Designing a minibinder against rat CD276

The target is the Ig-like V-type domain of CD276 antigen from Rattus norvegicus.

Target sequence: VEVQVSEDPVVALVDTDATLRCSFSPEPGFSLRQLNLIWQLTDTKQLVHSFTEGRDQGSAYANRTALFPDLLVQGNASLRLQRVRVTDEGSYTCFVSIQDFDSAAVSLQVA

Starting binder sequence: PRWIKRKLEKYLKLYFKYDRKGKIAEMLQVAGYFLDLFEEIKRRIKKKKKSKRIIRKVKKVILKESKKVSPKGRKLLTRIVTRLVERAVSQ

Modelled complex:
């Protein structure tokens, strides 16, 4: 699997929503039961959101994060962060495992 | 190198803990620690051939120790380490 994220920082205004884009290329016949996906703060290793073994395990970020469930099967692992706070600023890593593994990190800047 | 061995033992113990509890998301979380370890090796060991050799030795140790985890945990750890090492030595 190849994971891709935005190369440029994502800029979001305080108290608005931000989308951290992450995509992977699923093989034909891919099903969500094969997917293990986390979003993690790059520096602290704190879990932000997880989807494991076909189940959205929810947000560890005070219920302010969501995946796009209709798009996951198409390889869209993007994370929506709701009502951004200055303390949310930082680097976020998208980790994807299907039959193999990949990850990529994206920066969020808050203004 | 002793600092590498200490970090490796710490991260493997953490992975084993989550494997015994069946906590897949937390097992993936350990991937971030392995990523940091490989980046730190590359940063501290300036000779590229030496750093790549050490990273490959670390991979061998992880795969040997992975026999102590559940079959599912072993598959996941193998996928993680194989990819992270591949990326780390491909420069």
């Amino acid at each position: 699997v190849e994971v891709q994220v935005s190369e440029d920082p994502v800029v979001a205004l305080v108290d608005t929503d931000a989308t951290l884009r992450c995509s992977f290329s699923p093989e034909p016949g891919f099903s969500l039961r094969q997917l293990n996906l986390i979003w993690q703060l790059t520096d602290t290793k704190q879990l932000v959101h997880s989807f494991t073994e076909g189940r959205d395990q929810g947000s560890a970020y005070a219920n302010r994060t969501a995946l796009f469930p209709d798009l996951l099967v198409q390889g869209n692992a993007s994370l929506r962060l709701q009502r951004v706070r200055v303390t949310d600023e930082g680097s976020y890593t998208c980790f994807v495992s299907i039959q193999d593994f990949d990850s990529a990190a994206v920066s969020l800047q808050v203004a | 190198p002793r600092w590498i061995k200490r970090k490796l033992e710490k991260y493997l113990k953490l992975y084993f803990k989550y494997d015994r509890k069946g906590k897949i998301a937390e097992m993936l979380q350990v991937a971030g620690y392995f990523l940091d370890l490989f980046e730190e090796i590359k940063r501290r060991i300036k000779k590229k051939k030496k750093s790549k050799r050490i990273i490959r030795k670390v991979k061998k140790v992880i795969l040997k120790e992975s026999k102590k985890v559940s079959p599912k945990g072993r598959k996941l750890l193998t996928r993680i380490v194989t990819r992270l090492v591949e990326r780390a030595v491909s420069q």

Every structure and binding outcome here is a computed prediction, and none has been measured.

Design 1 makes three substitutions in the binder's helix 2: I24L, Q29L and Y33E. Ile24 rests on the target's Asn36 and Thr52, and Tyr33 on its Lys45, while Gln29 lies against target Leu47 and hydrogen bonds to Gln40 and the Lys45 backbone. The set is predicted to be very harmful relative to the start, which remains the running best. No reliable binding pose emerges. Leucine cannot replace glutamine's side-chain hydrogen bonding, which may matter, but the three effects cannot be separated.

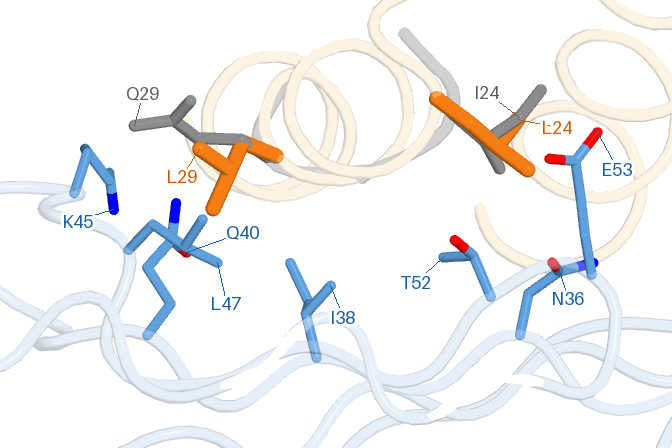
Q29L and I24L near target Asn36, Gln40, Lys45, Leu47 and Thr52, with old side chains gray, new ones orange and target residues blue. Here and below, any dashes link polar atoms that lie close in one sampled model; a bond that most other predictions lack is treated as absent in the text.

Design 2 replaces three arginines of helix 4 through R79V, R83V and R87L. Arg79 hydrogen bonds to the target backbone at Ile98 and Gln99, Arg83 leans on target Phe101, and both Arg83 and Arg87 form salt bridges with target Asp102. The prediction is that this is very harmful, and the binder cannot be placed with confidence. Valine and leucine offer neither charge nor side-chain hydrogen bonds, so they probably suit this polar, acidic stretch poorly.

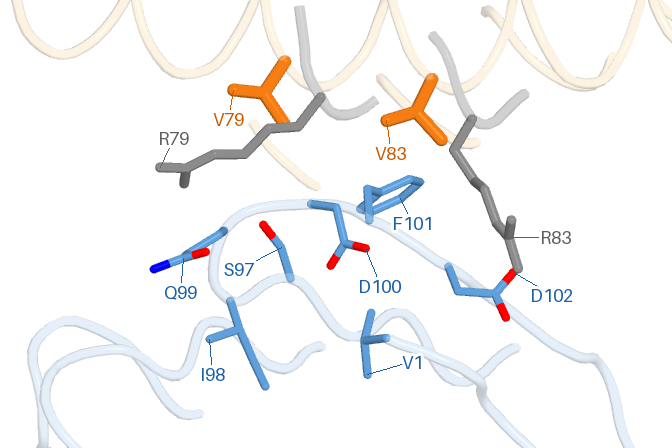
R79V and R83V beside the target stretch from Ser97 to Asp102.

Design 3 carries I24H alone, changing the isoleucine that touches target Asn36 and Thr52. It is predicted to be very harmful. His24 keeps the target's Thr52 and reaches Glu53 but leaves Asn36, while binder Arg87 gains a hydrogen bond to the backbone of target Ser103. A flat, polar ring may fill this spot less well than a branched aliphatic side chain.

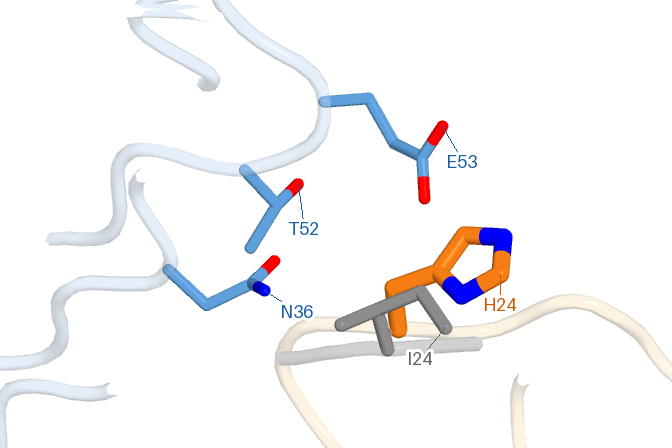
I24H with target Asn36, Thr52 and Glu53.

In design 4, I80M alters a helix 4 residue that sits against target Phe101. The substitution is predicted to be harmless, but brings no gain and is not kept. Met80 meets the same ring, and binder Leu35 picks up target Phe95. Either hydrophobic side chain seems able to cover Phe101.

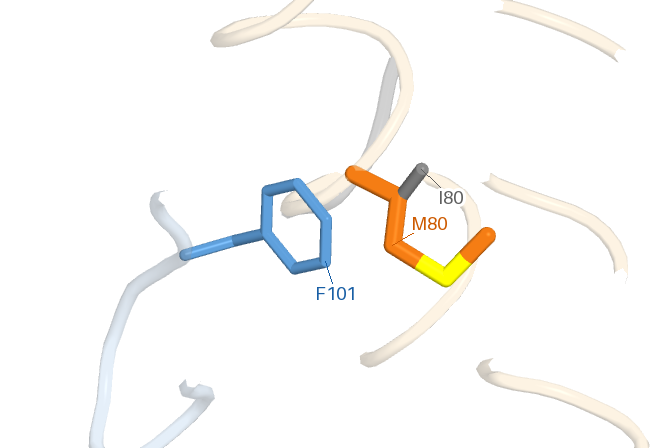
I80M next to target Phe101.

Design 5 pairs G32Y with R79Y. Gly32, in helix 2, only grazes target Gln40, Lys45 and Phe95, whereas Arg79 bonds to the backbone of target Ile98 and Gln99. Together the substitutions are predicted to be very harmful, and they give no trustworthy complex. A tyrosine may not fit where glycine was, and the other may fail to replace arginine's hydrogen bonds.

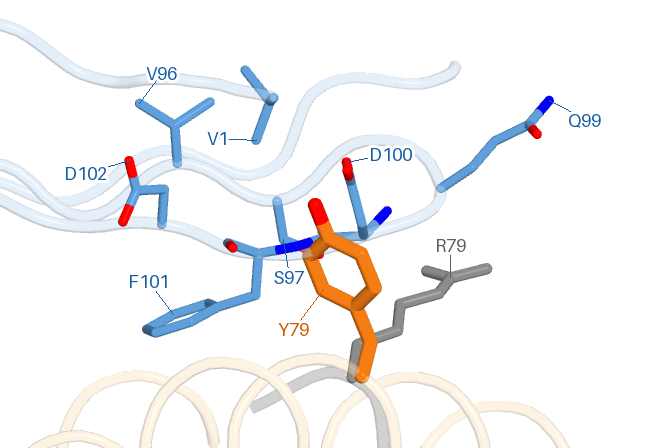
R79Y overlaid on the starting design's pose, near target Ser97, Gln99, Asp100 and Phe101.

Design 6 takes Y33E by itself, replacing the helix 2 tyrosine that lies along target Lys45. This is predicted to be harmful. Glu33 still touches the lysine but forms no salt bridge, and binder Glu26 loses contact with target Leu47. An aromatic ring can cover the hydrocarbon part of a lysine, and tyrosine's broad surface may be worth more here than an opposite charge.

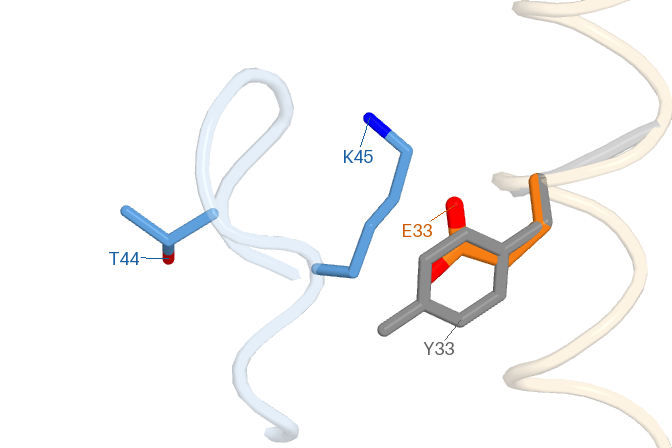
Y33E beside target Thr44 and Lys45.

Design 7 combines A25Y, G32Q and R83H. In helix 2, Ala25 brushes target Ile38, Leu47, Ser50 and Thr52, and Gly32 is just within reach of target Gln40, Lys45 and Phe95. Arg83 contacts target Phe101 and pairs with Asp102. The combination is predicted to be very harmful, and its placement on the target is uncertain. Crowding at the two small positions and loss of the salt bridge are both plausible causes.

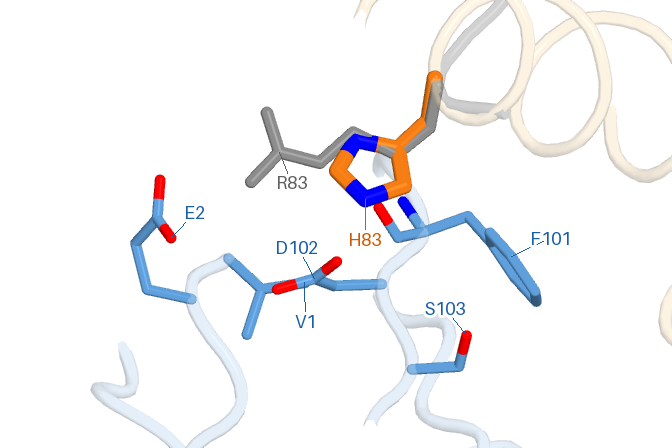
R83H superimposed on the starting design's pose, with target Phe101, Asp102 and Ser103.

Design 8 brings A25V, A31S and R79Y. Ala25 lightly touches the target around Leu47, Ala31 sits against target Phe95 and Phe101, and Arg79 bonds to the target loop at Ile98 and Gln99. These substitutions are also predicted to be very harmful, leaving no dependable pose to inspect. Valine adds bulk at a close approach, serine puts a hydroxyl by two hydrophobic rings, and tyrosine removes a charged hydrogen bond donor. Any of them could contribute.

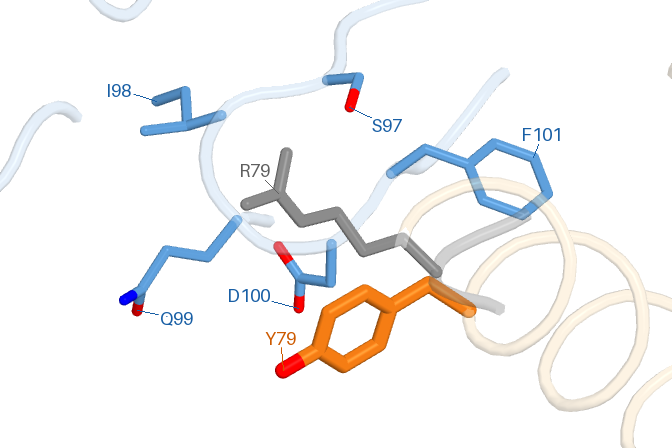
R79Y with target Ser97, Ile98, Gln99 and Asp100.

Design 9 makes L28M in helix 2 and R79Q in helix 4. Leu28 nestles among target Asn36, Ile38 and Phe101, and Arg79 bonds to the backbone of target Ile98 and Gln99. The pair is predicted to be helpful, and this design replaces the start as the running best. Met28 keeps the target's Asn36 and Ile38 and trades Phe101 for Phe95 and Val96. Gln79 keeps the bond to target Gln99 and exchanges the one to Ile98 for one to Ser97. Flexible methionine may settle better against the strands while glutamine still satisfies the loop, though neither is tested alone.

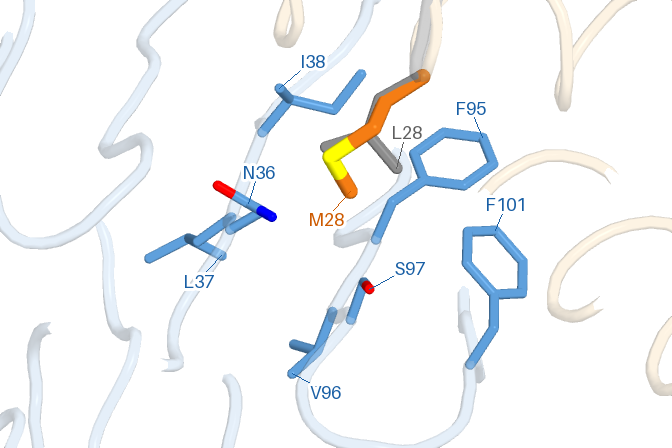
L28M among target Asn36, Ile38, Phe95, Val96 and Phe101.

Design 10 applies E39N to the running best, at a helix 2 position with no lasting target contact. The predicted effect is neutral, and the substitution is dropped. Asn39 also stays clear of the target, which probably explains the tolerance. Elsewhere, binder Asp36 settles against target Lys45, and binder Leu35 loses the contact with target Phe95 that it has in design 9.

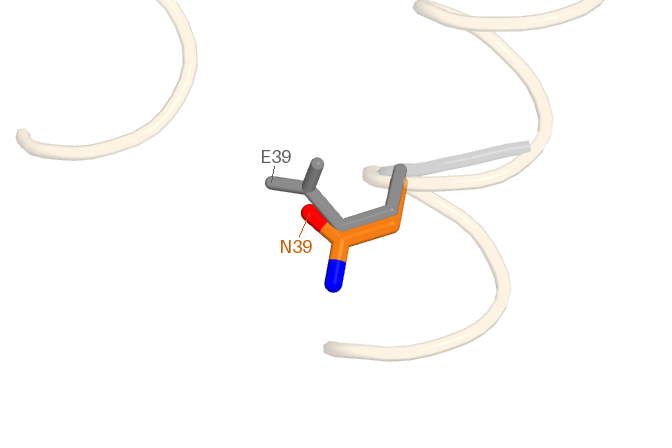
E39N, with no target residue near enough to draw.

With R87K, design 11 changes the helix 4 arginine that pairs with target Asp102. It is predicted to be harmless, and the running best stands. Lys87 preserves the salt bridge and adds a hydrogen bond to the backbone of target Ser103, suggesting that either positive side chain serves.

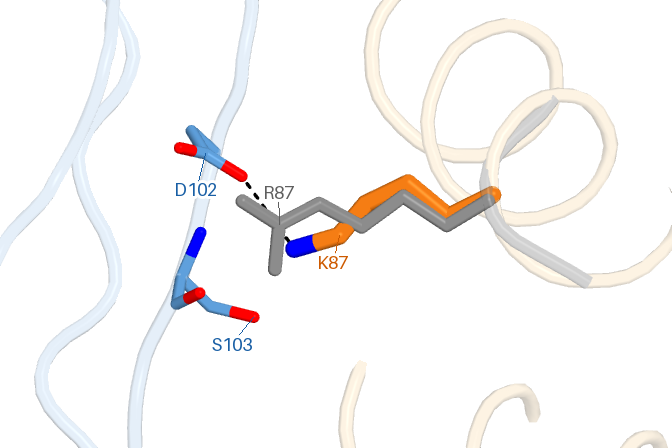
R87K with target Asp102 and Ser103.

Design 12 tries R74Q, at a helix 4 residue that does not consistently reach the target. This is predicted to make no real difference and is not carried forward. Gln74 is no more engaged than the arginine, so the charge here appears dispensable.

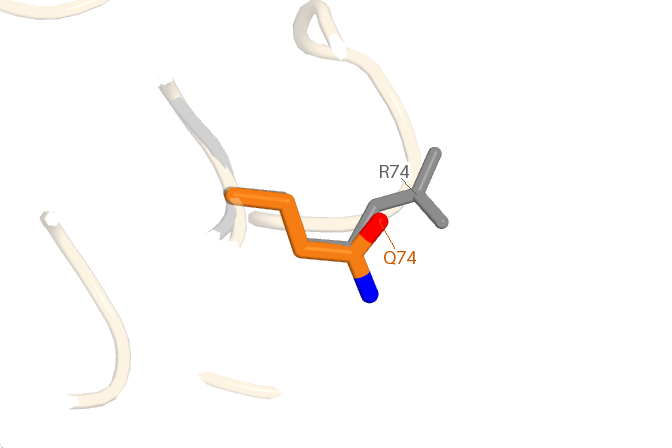
R74Q, with no target residue in drawing range.

In design 13, D36A replaces the helix 2 aspartate that forms a salt bridge with target Lys45. The change is predicted to be harmless, and design 9 remains the running best. Ala36 only skims the lysine, and binder Leu35 slips off target Phe95. The bridge seems to contribute little, as is common when water competes for charged groups.

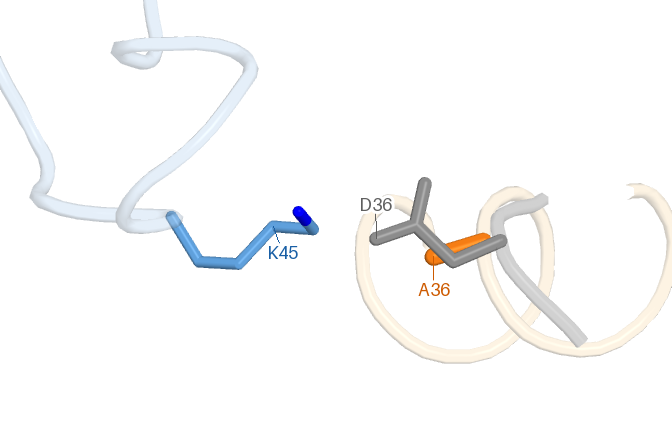
D36A beside target Lys45.

Design 14 combines M28I, Y33H and Q79Y. Met28 touches target Asn36, Ile38, Phe95 and Val96, Tyr33 lies on target Lys45, and Gln79 hydrogen bonds to target Ser97 and the Gln99 backbone. The trio is predicted to be harmful. Ile28 no longer reaches Val96, His33 still touches Lys45, and Tyr79 rests on target Gln99 and Asp100 without hydrogen bonds. Those lost bonds are a plausible cause, since every design with Tyr79 fares poorly, but that tyrosine always comes with other substitutions.

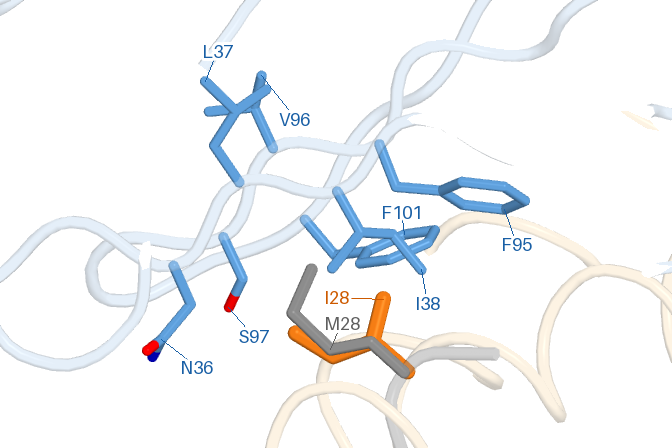
M28I among target Asn36, Ile38, Phe95 and Val96.

Design 15 makes I54V in helix 3 and T82N in helix 4, where neither original residue holds a contact with the target. The outcome is predicted to be neutral, and neither is kept. Val54 and Asn82 likewise stay out of the interface, and the binder's fold presumably accommodates both.

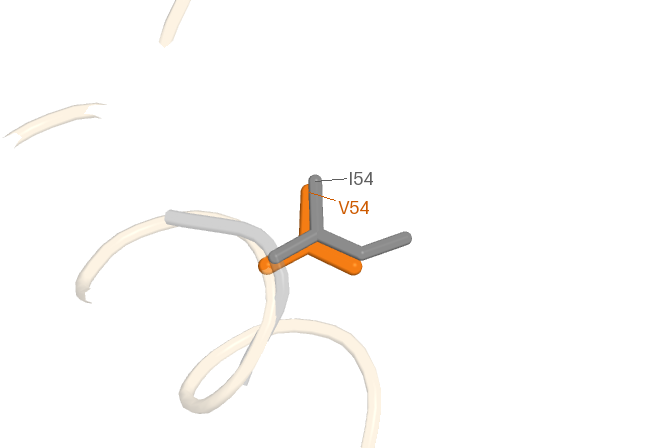
I54V, with no target residue close enough to show.

Design 16 joins L35I to I80M and R87K. Leu35, in helix 2, touches target Phe95, Ile80 touches target Phe101, and Arg87 pairs with target Asp102. This set is predicted to be helpful, and all three enter the running best. The new residues keep those partners, Lys87 adds a bond to the backbone of target Ser103, and binder Met28 loses target Val96. Since I80M and R87K are each neutral alone in earlier designs, the gain may come from isoleucine's fit against Phe95 or from the combination.

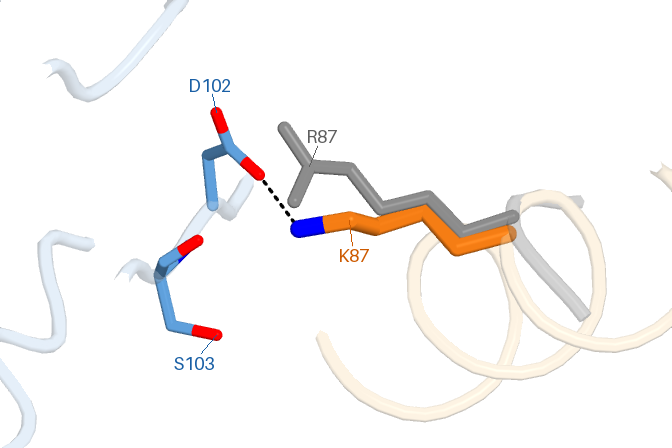
R87K alongside target Asp102 and Ser103.

Design 17 introduces P1L at the binder's N-terminus, a loop position without a stable target contact. The substitution is predicted to be helpful and joins the running best. Leu1 does not engage the target either, although binder Ala25 now rests on target Leu47. The contacts do not explain how the terminal change helps.

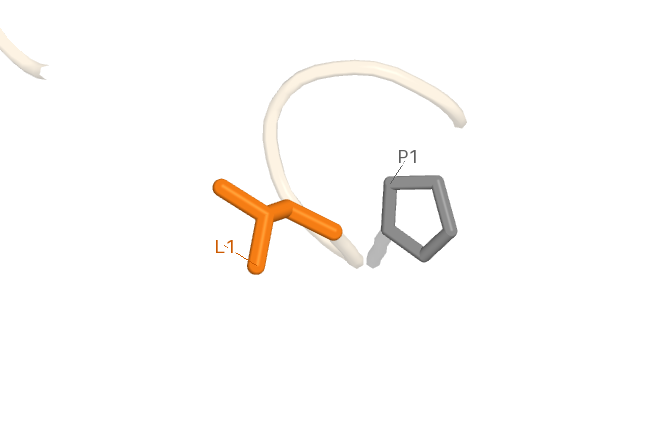
P1L, with no target residue near enough to appear.

Design 18 makes V69A, Q79R and V85A. Val69, in a loop, and Val85, in helix 4, have no persistent target contacts, while Gln79 bonds to target Ser97 and the Gln99 backbone. The set is predicted to be harmless, leaving the running best unchanged. Both alanines stay off the target, and Arg79 recovers its bonds to the backbone of target Ile98 and Gln99. Arginine and glutamine thus seem comparable here, which hints, without proving it, that L28M matters more in design 9.

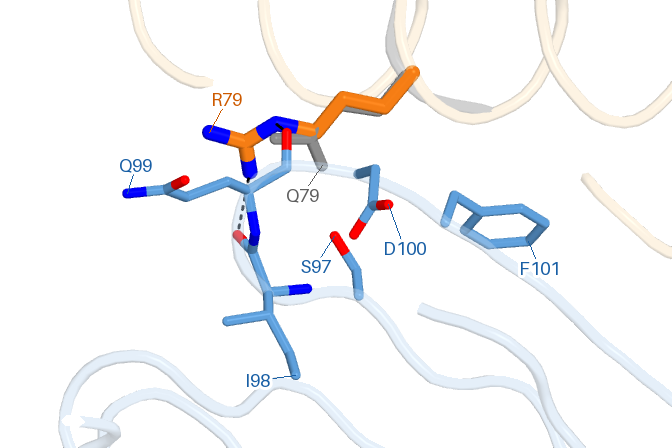
Q79R with target Ser97, Ile98, Gln99 and Asp100.

The best design overall is design 17, which carries P1L, L28M, L35I, R79Q, I80M and R87K. Its interface is modelled with confidence, and it is predicted to bind far better than the start.

Final binder sequence: LRWIKRKLEKYLKLYFKYDRKGKIAEMMQVAGYFIDLFEEIKRRIKKKKKSKRIIRKVKKVILKESKKVSPKGRKLLTQMVTRLVEKAVSQ

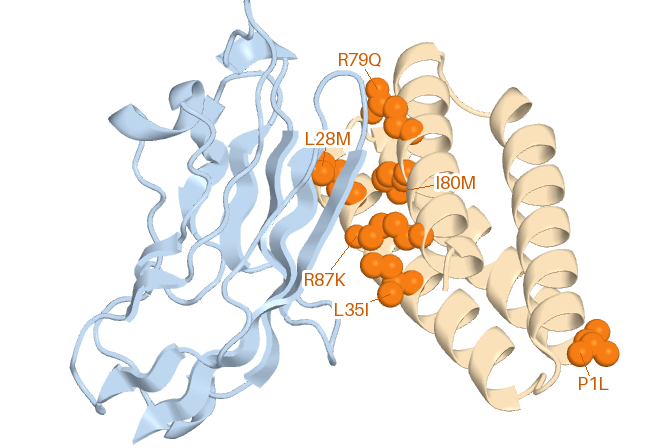
The whole final complex, with the target pale blue, the binder pale orange and side chains that differ from the start as orange spheres.

The predictions favor a binder that covers the target's Ile38, Phe95 and Phe101 with hydrophobic side chains from helices 2 and 4. In the best design these are Met28, Ala31, Ile35, Met80 and Leu84, and isoleucine also serves at position 80. Beside this patch, they favor keeping binder Ile24 against target Asn36 and Thr52, and binder Tyr33 along target Lys45. Binder Gln29 supplies hydrogen bonds to target Gln40 and Lys45, though it is never varied alone.

Along the target's polar stretch from Ser97 to Ser103, the predictions favor a long, flexible hydrogen bond donor at binder position 79, either glutamine or arginine, and positive charges facing target Asp102 from Arg83 and a lysine or arginine at 87. The salt bridge from binder Asp36 appears optional.

The clearest things to avoid in the binder are histidine at 24 and glutamate at 33, each predicted to be harmful alone. With less certainty, because they appear only in combinations, the predictions also disfavor larger residues at 25 and 32, tyrosine at 79, and aliphatic replacements for the arginines at 79, 83 and 87.